Client: What surface does this antibody Fv cover on the Bacteroidota ribosomal silencing factor RsfS?

Target: MNQRLDVIVDAMQDIKAKNIVKIDLRKLTDRPTDFFVVCEGESVTQVASIADNIQMRLKRELSEHPKSVNGGLVAKWVCLDYFDTIIHVFYPETRAFYELEDLWSDGEFTTYEDV

Starting design: VH: EVQLVESGGGLVQPGGSLRLSCAASGFTFSSSWMNWVRQAPGKGLEWVGEILPYSFGYTTHYAESVKGRFTISRDDSKNSLYLQMNSLKTEDTAVYYCARLNGGFYYYYDPDYLFSPWGQGTTVTVSS VL: DIVMTQTPLSLSVTPGQPASISCKSSQSLEFSDDKAFLNWVLQKPGQSPQRLIYEASTRDSGVPDRFSGSGSGTDFTLKISRVEAEDVGVYYCMQNDLGVTFGQGTKLEIK

Here is the predicted structure of the unmutated complex.
Amino acid sequence: MNQRLDVIVDAMQDIKAKNIVKIDLRKLTDRPTDFFVVCEGESVTQVASIADNIQMRLKRELSEHPKSVNGGLVAKWVCLDYFDTIIHVFYPETRAFYELEDLWSDGEFTTYEDV
Amino acid sequence: EVQLVESGGGLVQPGGSLRLSCAASGFTFSSSWMNWVRQAPGKGLEWVGEILPYSFGYTTHYAESVKGRFTISRDDSKNSLYLQMNSLKTEDTAVYYCARLNGGFYYYYDPDYLFSPWGQGTTVTVSS
Amino acid sequence: DIVMTQTPLSLSVTPGQPASISCKSSQSLEFSDDKAFLNWVLQKPGQSPQRLIYEASTRDSGVPDRFSGSGSGTDFTLKISRVEAEDVGVYYCMQNDLGVTFGQGTKLEIK
Repeated sequence: MNQRLDVIVDAMQDIKAKNIVKIDLRKLTDRPTDFFVVCEGESVTQVASIADNIQMRLKRELSEHPKSVNGGLVAKWVCLDYFDTIIHVFYPETRAFYELEDLWSDGEFTTYEDV
Repeated sequence: EVQLVESGGGLVQPGGSLRLSCAASGFTFSSSWMNWVRQAPGKGLEWVGEILPYSFGYTTHYAESVKGRFTISRDDSKNSLYLQMNSLKTEDTAVYYCARLNGGFYYYYDPDYLFSPWGQGTTVTVSS
Repeated sequence: DIVMTQTPLSLSVTPGQPASISCKSSQSLEFSDDKAFLNWVLQKPGQSPQRLIYEASTRDSGVPDRFSGSGSGTDFTLKISRVEAEDVGVYYCMQNDLGVTFGQGTKLEIK
């Protein structure tokens, strides 16, 4: 059981993130990391809140801190790098434009229901 | 010293291929969003495409005019950016620049995040 | 794609006089109060382009304070309070919100 991935998804759902997807990349030789967890918020304020809640929950519950946080200043695409897992929190237009999931479509996808 | 140096330009016939390189130094290349921009003789600047760093999934995006013919890649171990150009047309004749155009996706504590360097350009001529 | 439209496309200015260049985007570039994904880039004759202004109004290091950027949403302006001979070149507005798009360029000349 991947306790980290469960906390990440639950933290996303706490702030009503939409279209939550996990991508398992472990079988891909050119992978940047082992997992992507991807979601979106409906505003840059919500994107920032989702990203902050994930960081707080991982710190509080698992004593985990990110290697890096990218994009948080503007909050249209925030990347939280937790070493073997990179979390992507998008504004919807940004997600549609960059098509991250299409690039890594050979990974193993799990979708989660909106809450 | 922040520096971007393009190379690999030259004369090529229509339908041919050419590979451009860009060597980066003086900033953290592996966390940088990198771009190719071109300028046809006597014309304005035209964005060609971008490649994002590994933390953004190595995502690429291209201008419609080059999509399917051009491929951007990077080698972070060599601080190098590449542009593979296939099925070249005469309208691809231009000076090609590599550039860091920063899309506002900053690493908060990287003092380099505000830099927007451009290379000197390399000339590609597509002519029979 | 975000379309960027500059006006005018050419300016001829007496030294010491002001100049103003407008840029309009096909959708809002604003990401916070007073900040937008809008940049101004200058290409001097025979040189590579270089950024003058980012986030709509913030001057890059070393850019003289006679250059100022303003605007929000979809409408942006670059002003030069007193044009000098060294200011000749082509000025581009550039969005970096979704990919990158340049305006057509405004050629500034001294008359």

Consultant: It covers a sheet face, an adjoining loop and a helical stretch rich in aromatics. All structures and outcomes here are predictions, not measurements. H: and L: mark the binder's heavy and light chains, unprefixed residues are the target's, and numbering is sequential along each chain.

Client: In the first round, H:Tyr106 grazes the loop and L:Leu98 rests against Glu93 and Phe97. What does H:Y106L/L:L98F do to the complex's strength?

Consultant: It is predicted to weaken it. L:Phe98 keeps both partners, but H:Trp33 loses Trp77, a possible cause.

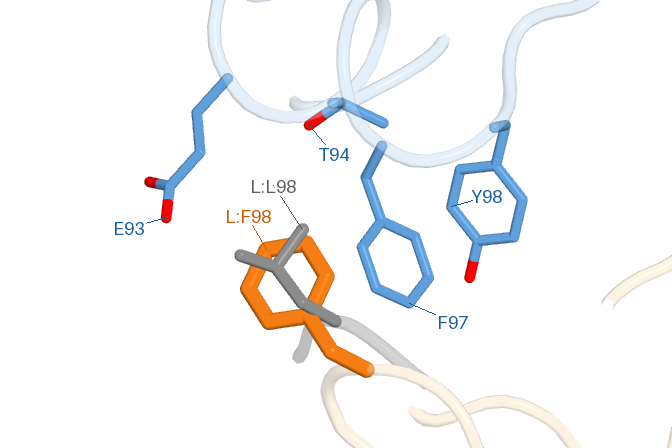
L:L98F beside Glu93 and Phe97, with the old side chain gray, the new orange and target residues blue. These views use one predicted model apiece and draw its polar contacts as dashes; the discussion ignores those that don't recur across predictions.

Client: H:Phe56 lies against Asn70, Trp77 and Cys79, and H:Gly57's backbone hydrogen-bonds to Trp104. How does H:F56W/H:G57D affect the favourability of binding?

Consultant: Predicted favourability drops sharply, and no reliable placement emerges. This stretch may lack room for larger residues.

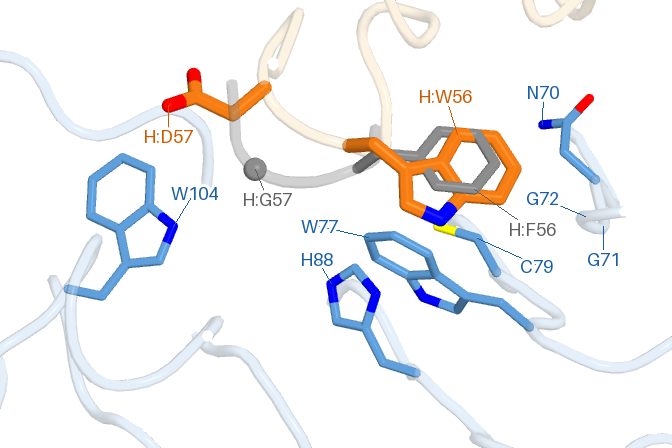
H:F56W/H:G57D with Asn70, Trp77, Cys79 and Trp104.

Client: H:Glu50 skims Phe97 and Tyr98, while L:Phe31 meets Val74. How does H:E50W/L:F31I rank against the parent sequence, the best so far?

Consultant: The parent sequence is predicted to bind more strongly. L:Ile31 keeps Val74, but H:Trp50 takes up Tyr98 as H:Leu52 loses it, suggesting competition for space.

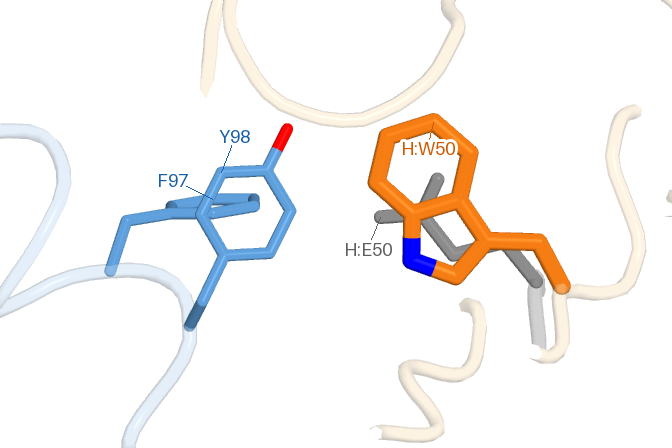
H:E50W with Phe97 and Tyr98.

Client: H:Tyr58 sits against Pro32, and L:Phe31 against Val74. Is H:Y58K/L:F31L good or bad for binding?

Consultant: Neither, as modelled. H:Lys58 only brushes Leu103, L:Leu31 retains Val74, and H:Tyr54 trades Lys67 and Asp81 for Asp30's backbone and Arg31. Neither replaced ring seems essential.

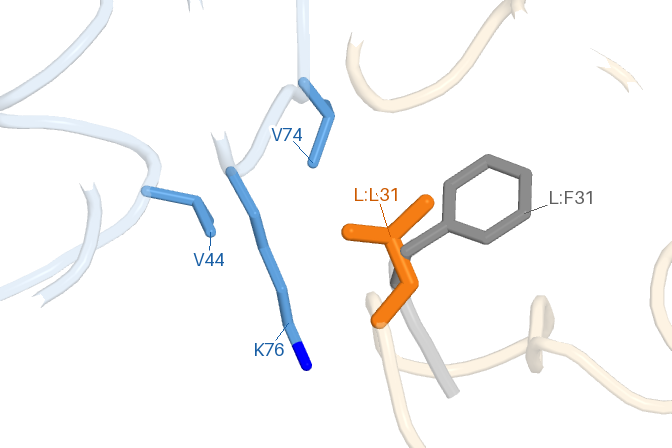
L:F31L with Val74 and Lys76.

Client: H:Tyr54 touches Pro32 and hydrogen-bonds to Lys67 and Asp81, H:Gly104 grazes Val74, and L:Leu98 meets Glu93 and Phe97. Does H:Y54I/H:G104T/L:L98N help or harm?

Consultant: It greatly harms predicted binding. H:Ile54 keeps only Pro32, L:Asn98 only Phe97, and H:Thr104 holds nothing. Lost hydrogen bonds, including L:Gln27's to Glu93, probably contribute.

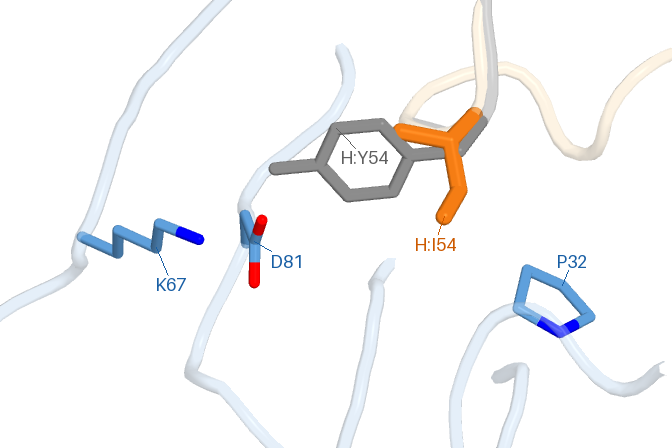
H:Y54I with Pro32, Lys67 and Asp81.

Client: H:Phe105 brushes Gly71 and Trp77, while L:Phe37 covers Val74 and Lys76. What does H:F105V/L:F37L do to the complex's strength?

Consultant: Nothing notable is predicted. H:Val105 stays peripheral and L:Leu37 keeps Val74, so the lost Lys76 contact looks dispensable.

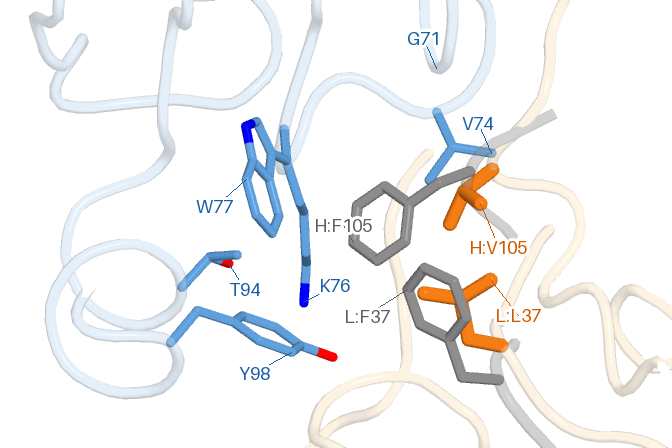
H:F105V/L:F37L with Gly71, Val74, Lys76 and Trp77.

Client: H:Ser55 lightly touches the sheet around Asn70 and Cys79; L:Asp60 has no stable target partner. How does favourability respond to H:S55N/L:D60A?

Consultant: It is computed to rise, making this the parent sequence. H:Asn55 hydrogen-bonds to Asn70 and presses against Cys79, while H:Thr59 shifts from Tyr98 to Leu100 and Leu103. With L:Ala60 unengaged, the heavy-chain edit is the likelier, though unproven, cause.

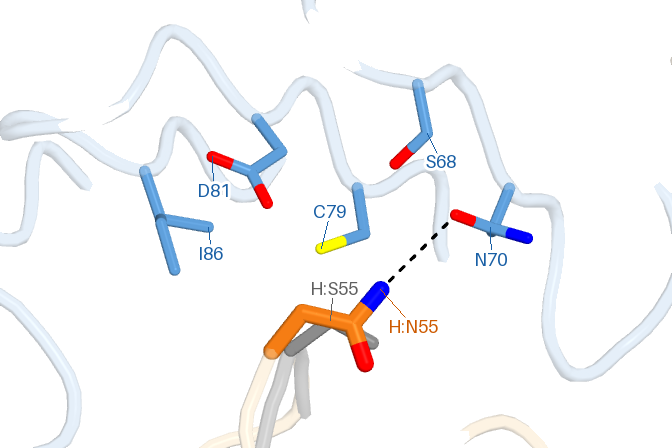
H:S55N with Asn70 and Cys79.

Client: H:Glu50 skims Phe97 and Tyr98, and H:Gly57 bonds to Trp104. Which binds more strongly, H:E50Y/H:G57L or the parent sequence?

Consultant: The parent sequence, by a wide predicted margin. The variant has no dependable binding geometry, again casting suspicion on replacing the glycine.

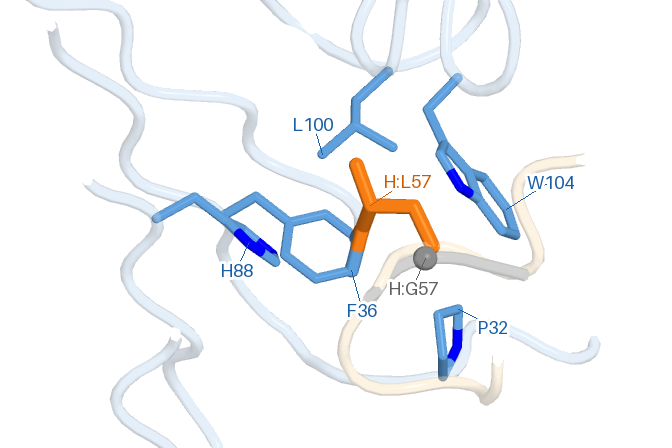
H:G57L with Phe36, Leu100 and Trp104.

Client: H:Asn55 engages Asn70 and Cys79, and L:Phe37 now meets Lys76. Good or bad: H:N55T/L:F37L?

Consultant: Good, by prediction, and both edits carry forward. Yet H:Thr55 only skims the sheet and L:Leu37 has no lasting contact, so the contacts don't explain it.

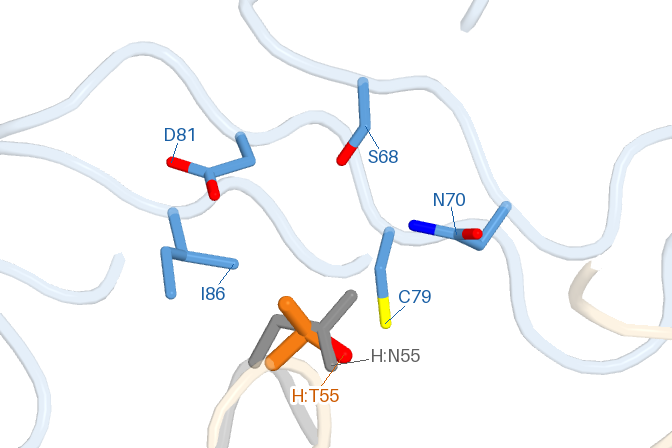
H:N55T with Asn70, Cys79 and Asp81.

Client: H:Pro53, H:Leu101 and L:Leu37 make no consistent target contact. Plainly, does H:P53N/H:L101K/L:L37F help or harm?

Consultant: It harms modelled binding. L:Phe37 gains Leu73, Val74 and Lys76, and H:Lys101 grazes Tyr98, but H:Trp33 loses Tyr98. H:Asn53 stays unengaged; perhaps proline helps shape its loop.

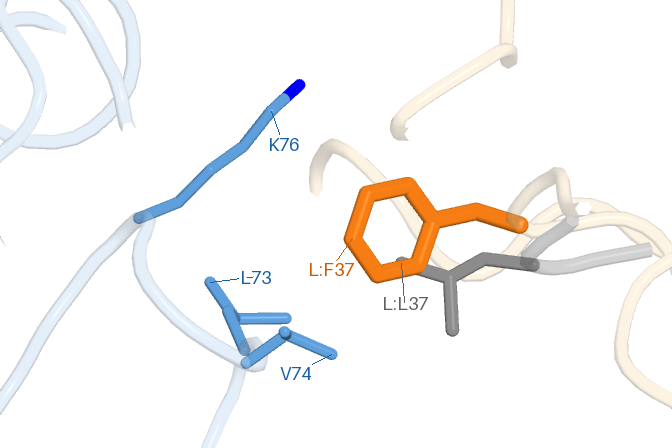
L:L37F with Leu73, Val74 and Lys76.

Client: H:Tyr54 engages Lys67, Asp81 and Ile86; H:Tyr106 now meets Gly71 and Trp77; L:Leu98 meets Glu93 and Phe97. What does H:Y54K/H:Y106Q/L:L98T do to the complex?

Consultant: It is expected to weaken it greatly. H:Lys54 touches only Pro32, H:Gln106 grazes Leu73, and L:Thr98 keeps only Phe97. Lost hydrogen bonds and aromatic packing are plausible causes.

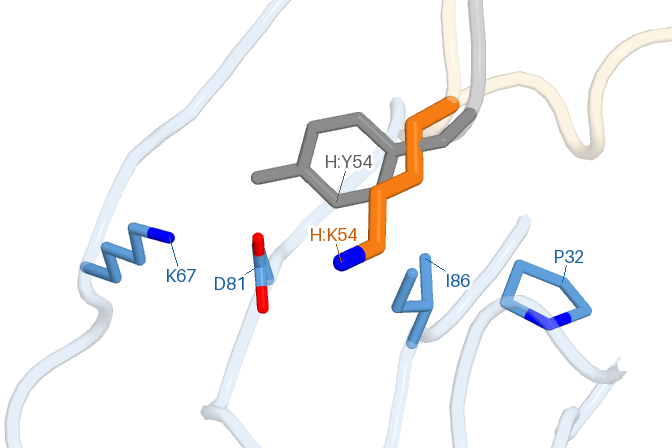
H:Y54K with Lys67, Asp81 and Ile86.

Client: H:Phe105 now rests on Val74, while H:Leu101 and L:Leu37 remain unengaged. How does H:L101K/H:F105D/L:L37F affect favourability?

Consultant: It goes up in the prediction, giving a new parent sequence. H:Lys101 and H:Asp105 make glancing contacts, L:Phe37 covers Leu73, Val74 and Lys76, and H:Trp33 and H:Phe56 gain packing around Gly72, which may explain the gain. Two edits recur from round ten, so the difference lies in keeping H:Pro53, adding H:Asp105, or both.

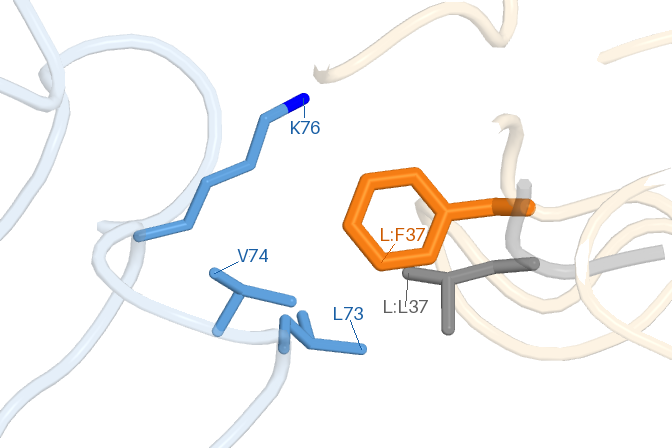
L:L37F beside Leu73, Val74 and Lys76.

Client: H:Tyr107 hydrogen-bonds to Asp52 and Gln55, L:Asp97 salt-bridges Lys76 near the like-charged Glu93, and L:Leu98 meets Glu93 and Phe97. How does H:Y107Q/L:D97L/L:L98F rank?

Consultant: The parent sequence is predicted to be far stronger. H:Gln107 disengages and L:Leu97 merely rests against Lys76, though L:Phe98 adds Thr94. Lost polar pairings and reduced H:Trp33 packing likely outweigh any relief of repulsion.

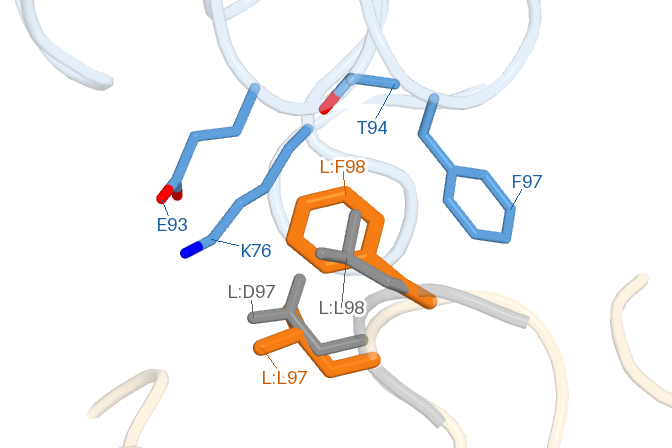
L:D97L/L:L98F with Lys76, Glu93 and Phe97.

Client: H:Gly57 bonds to Trp104, H:Gly103 has no stable partner, and H:Asp105 brushes Val69 and Asn70. Is H:G57A/H:G103Y/H:D105I good or bad?

Consultant: Very bad for predicted binding. H:Ala57 touches Phe36 and Trp104 without the hydrogen bond, and the other new residues contact little or nothing. H:Tyr54 loses Lys67 and H:Trp33 loses Leu73 and Tyr98. Even a methyl may disturb the fit, though that edit isn't isolated.

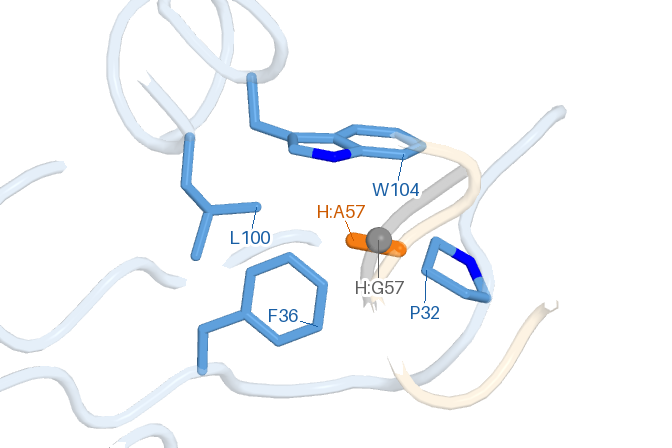
H:G57A with Phe36 and Trp104.

Client: With H:Gly57 on Trp104 and L:Gly99 skimming Phe97 and Tyr98, does H:G57M/L:G99W help or harm?

Consultant: It severely harms computed binding, leaving no trustworthy arrangement. Crowding at either former glycine could be responsible.

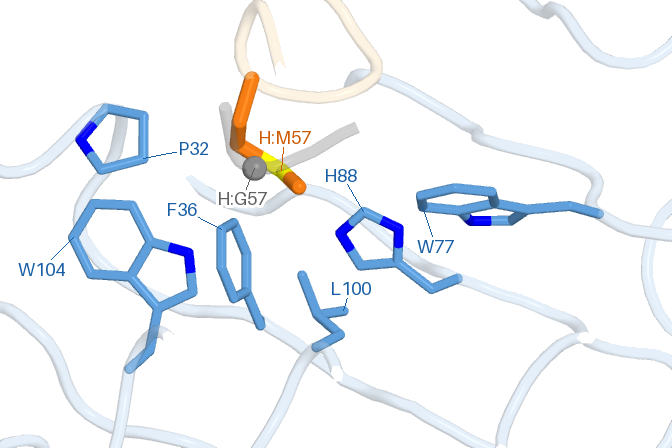
H:G57M with Phe36, His88 and Trp104.

Client: H:Trp33 spans Gly72, Leu73, Trp77 and Tyr98, L:Gln27 hydrogen-bonds to Glu93, and L:Gly99 skims Phe97 and Tyr98. What does H:W33F/L:Q27A/L:G99T do to the complex's strength?

Consultant: It weakens it greatly, as modelled. L:Thr99 meets Phe97, but H:Phe33 and L:Ala27 disengage, and H:Tyr107 loses Asp52. The smaller ring probably cannot bridge loop and helix.

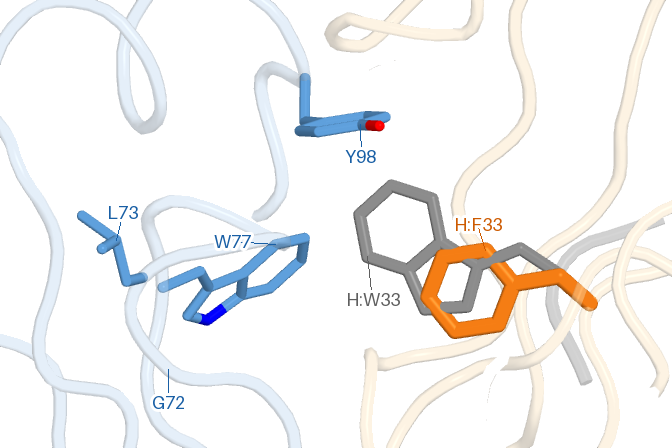
H:W33F with Gly72, Leu73, Trp77 and Tyr98.

Client: Which design comes out best?

Consultant: Round twelve's, predicted to bind far better than the start. Its net edits are H:S55T/H:L101K/H:F105D/L:D60A.

Final design: VH: EVQLVESGGGLVQPGGSLRLSCAASGFTFSSSWMNWVRQAPGKGLEWVGEILPYTFGYTTHYAESVKGRFTISRDDSKNSLYLQMNSLKTEDTAVYYCARKNGGDYYYYDPDYLFSPWGQGTTVTVSS VL: DIVMTQTPLSLSVTPGQPASISCKSSQSLEFSDDKAFLNWVLQKPGQSPQRLIYEASTRASGVPDRFSGSGSGTDFTLKISRVEAEDVGVYYCMQNDLGVTFGQGTKLEIK

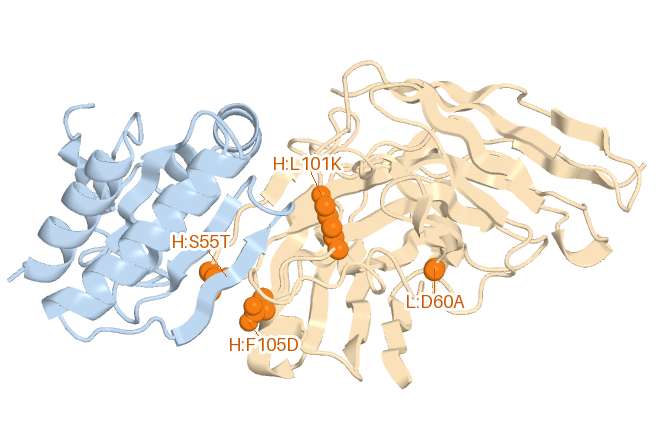
The final complex, with the target pale blue, the binder pale orange and side chains differing from the start as orange spheres.

Client: What does this target want from a binder?

Consultant: The predictions favor an aromatic and aliphatic core around Trp77 and Tyr98, made of H:Trp33, H:Leu52 and H:Phe56, with H:Tyr106 along Val69 to Gly71 and L:Leu98 against Phe97. Around it they favor matched polar groups: H:Tyr54 for Lys67 and Asp81, H:Tyr107 for Asp52 and Gln55, L:Asp97 for Lys76 and L:Gln27 for Glu93. Leucine seems tolerable in place of L:Phe31 or L:Phe37.

Because the edits come in groups, each assignment is an inference. The most consistent is to keep H:Gly57 beside Trp104, since every variant replacing it fares far worse. The predictions also argue against aromatics in place of H:Glu50, enlarging L:Gly99, shrinking H:Trp33 and giving up the tyrosines' hydrogen bonds.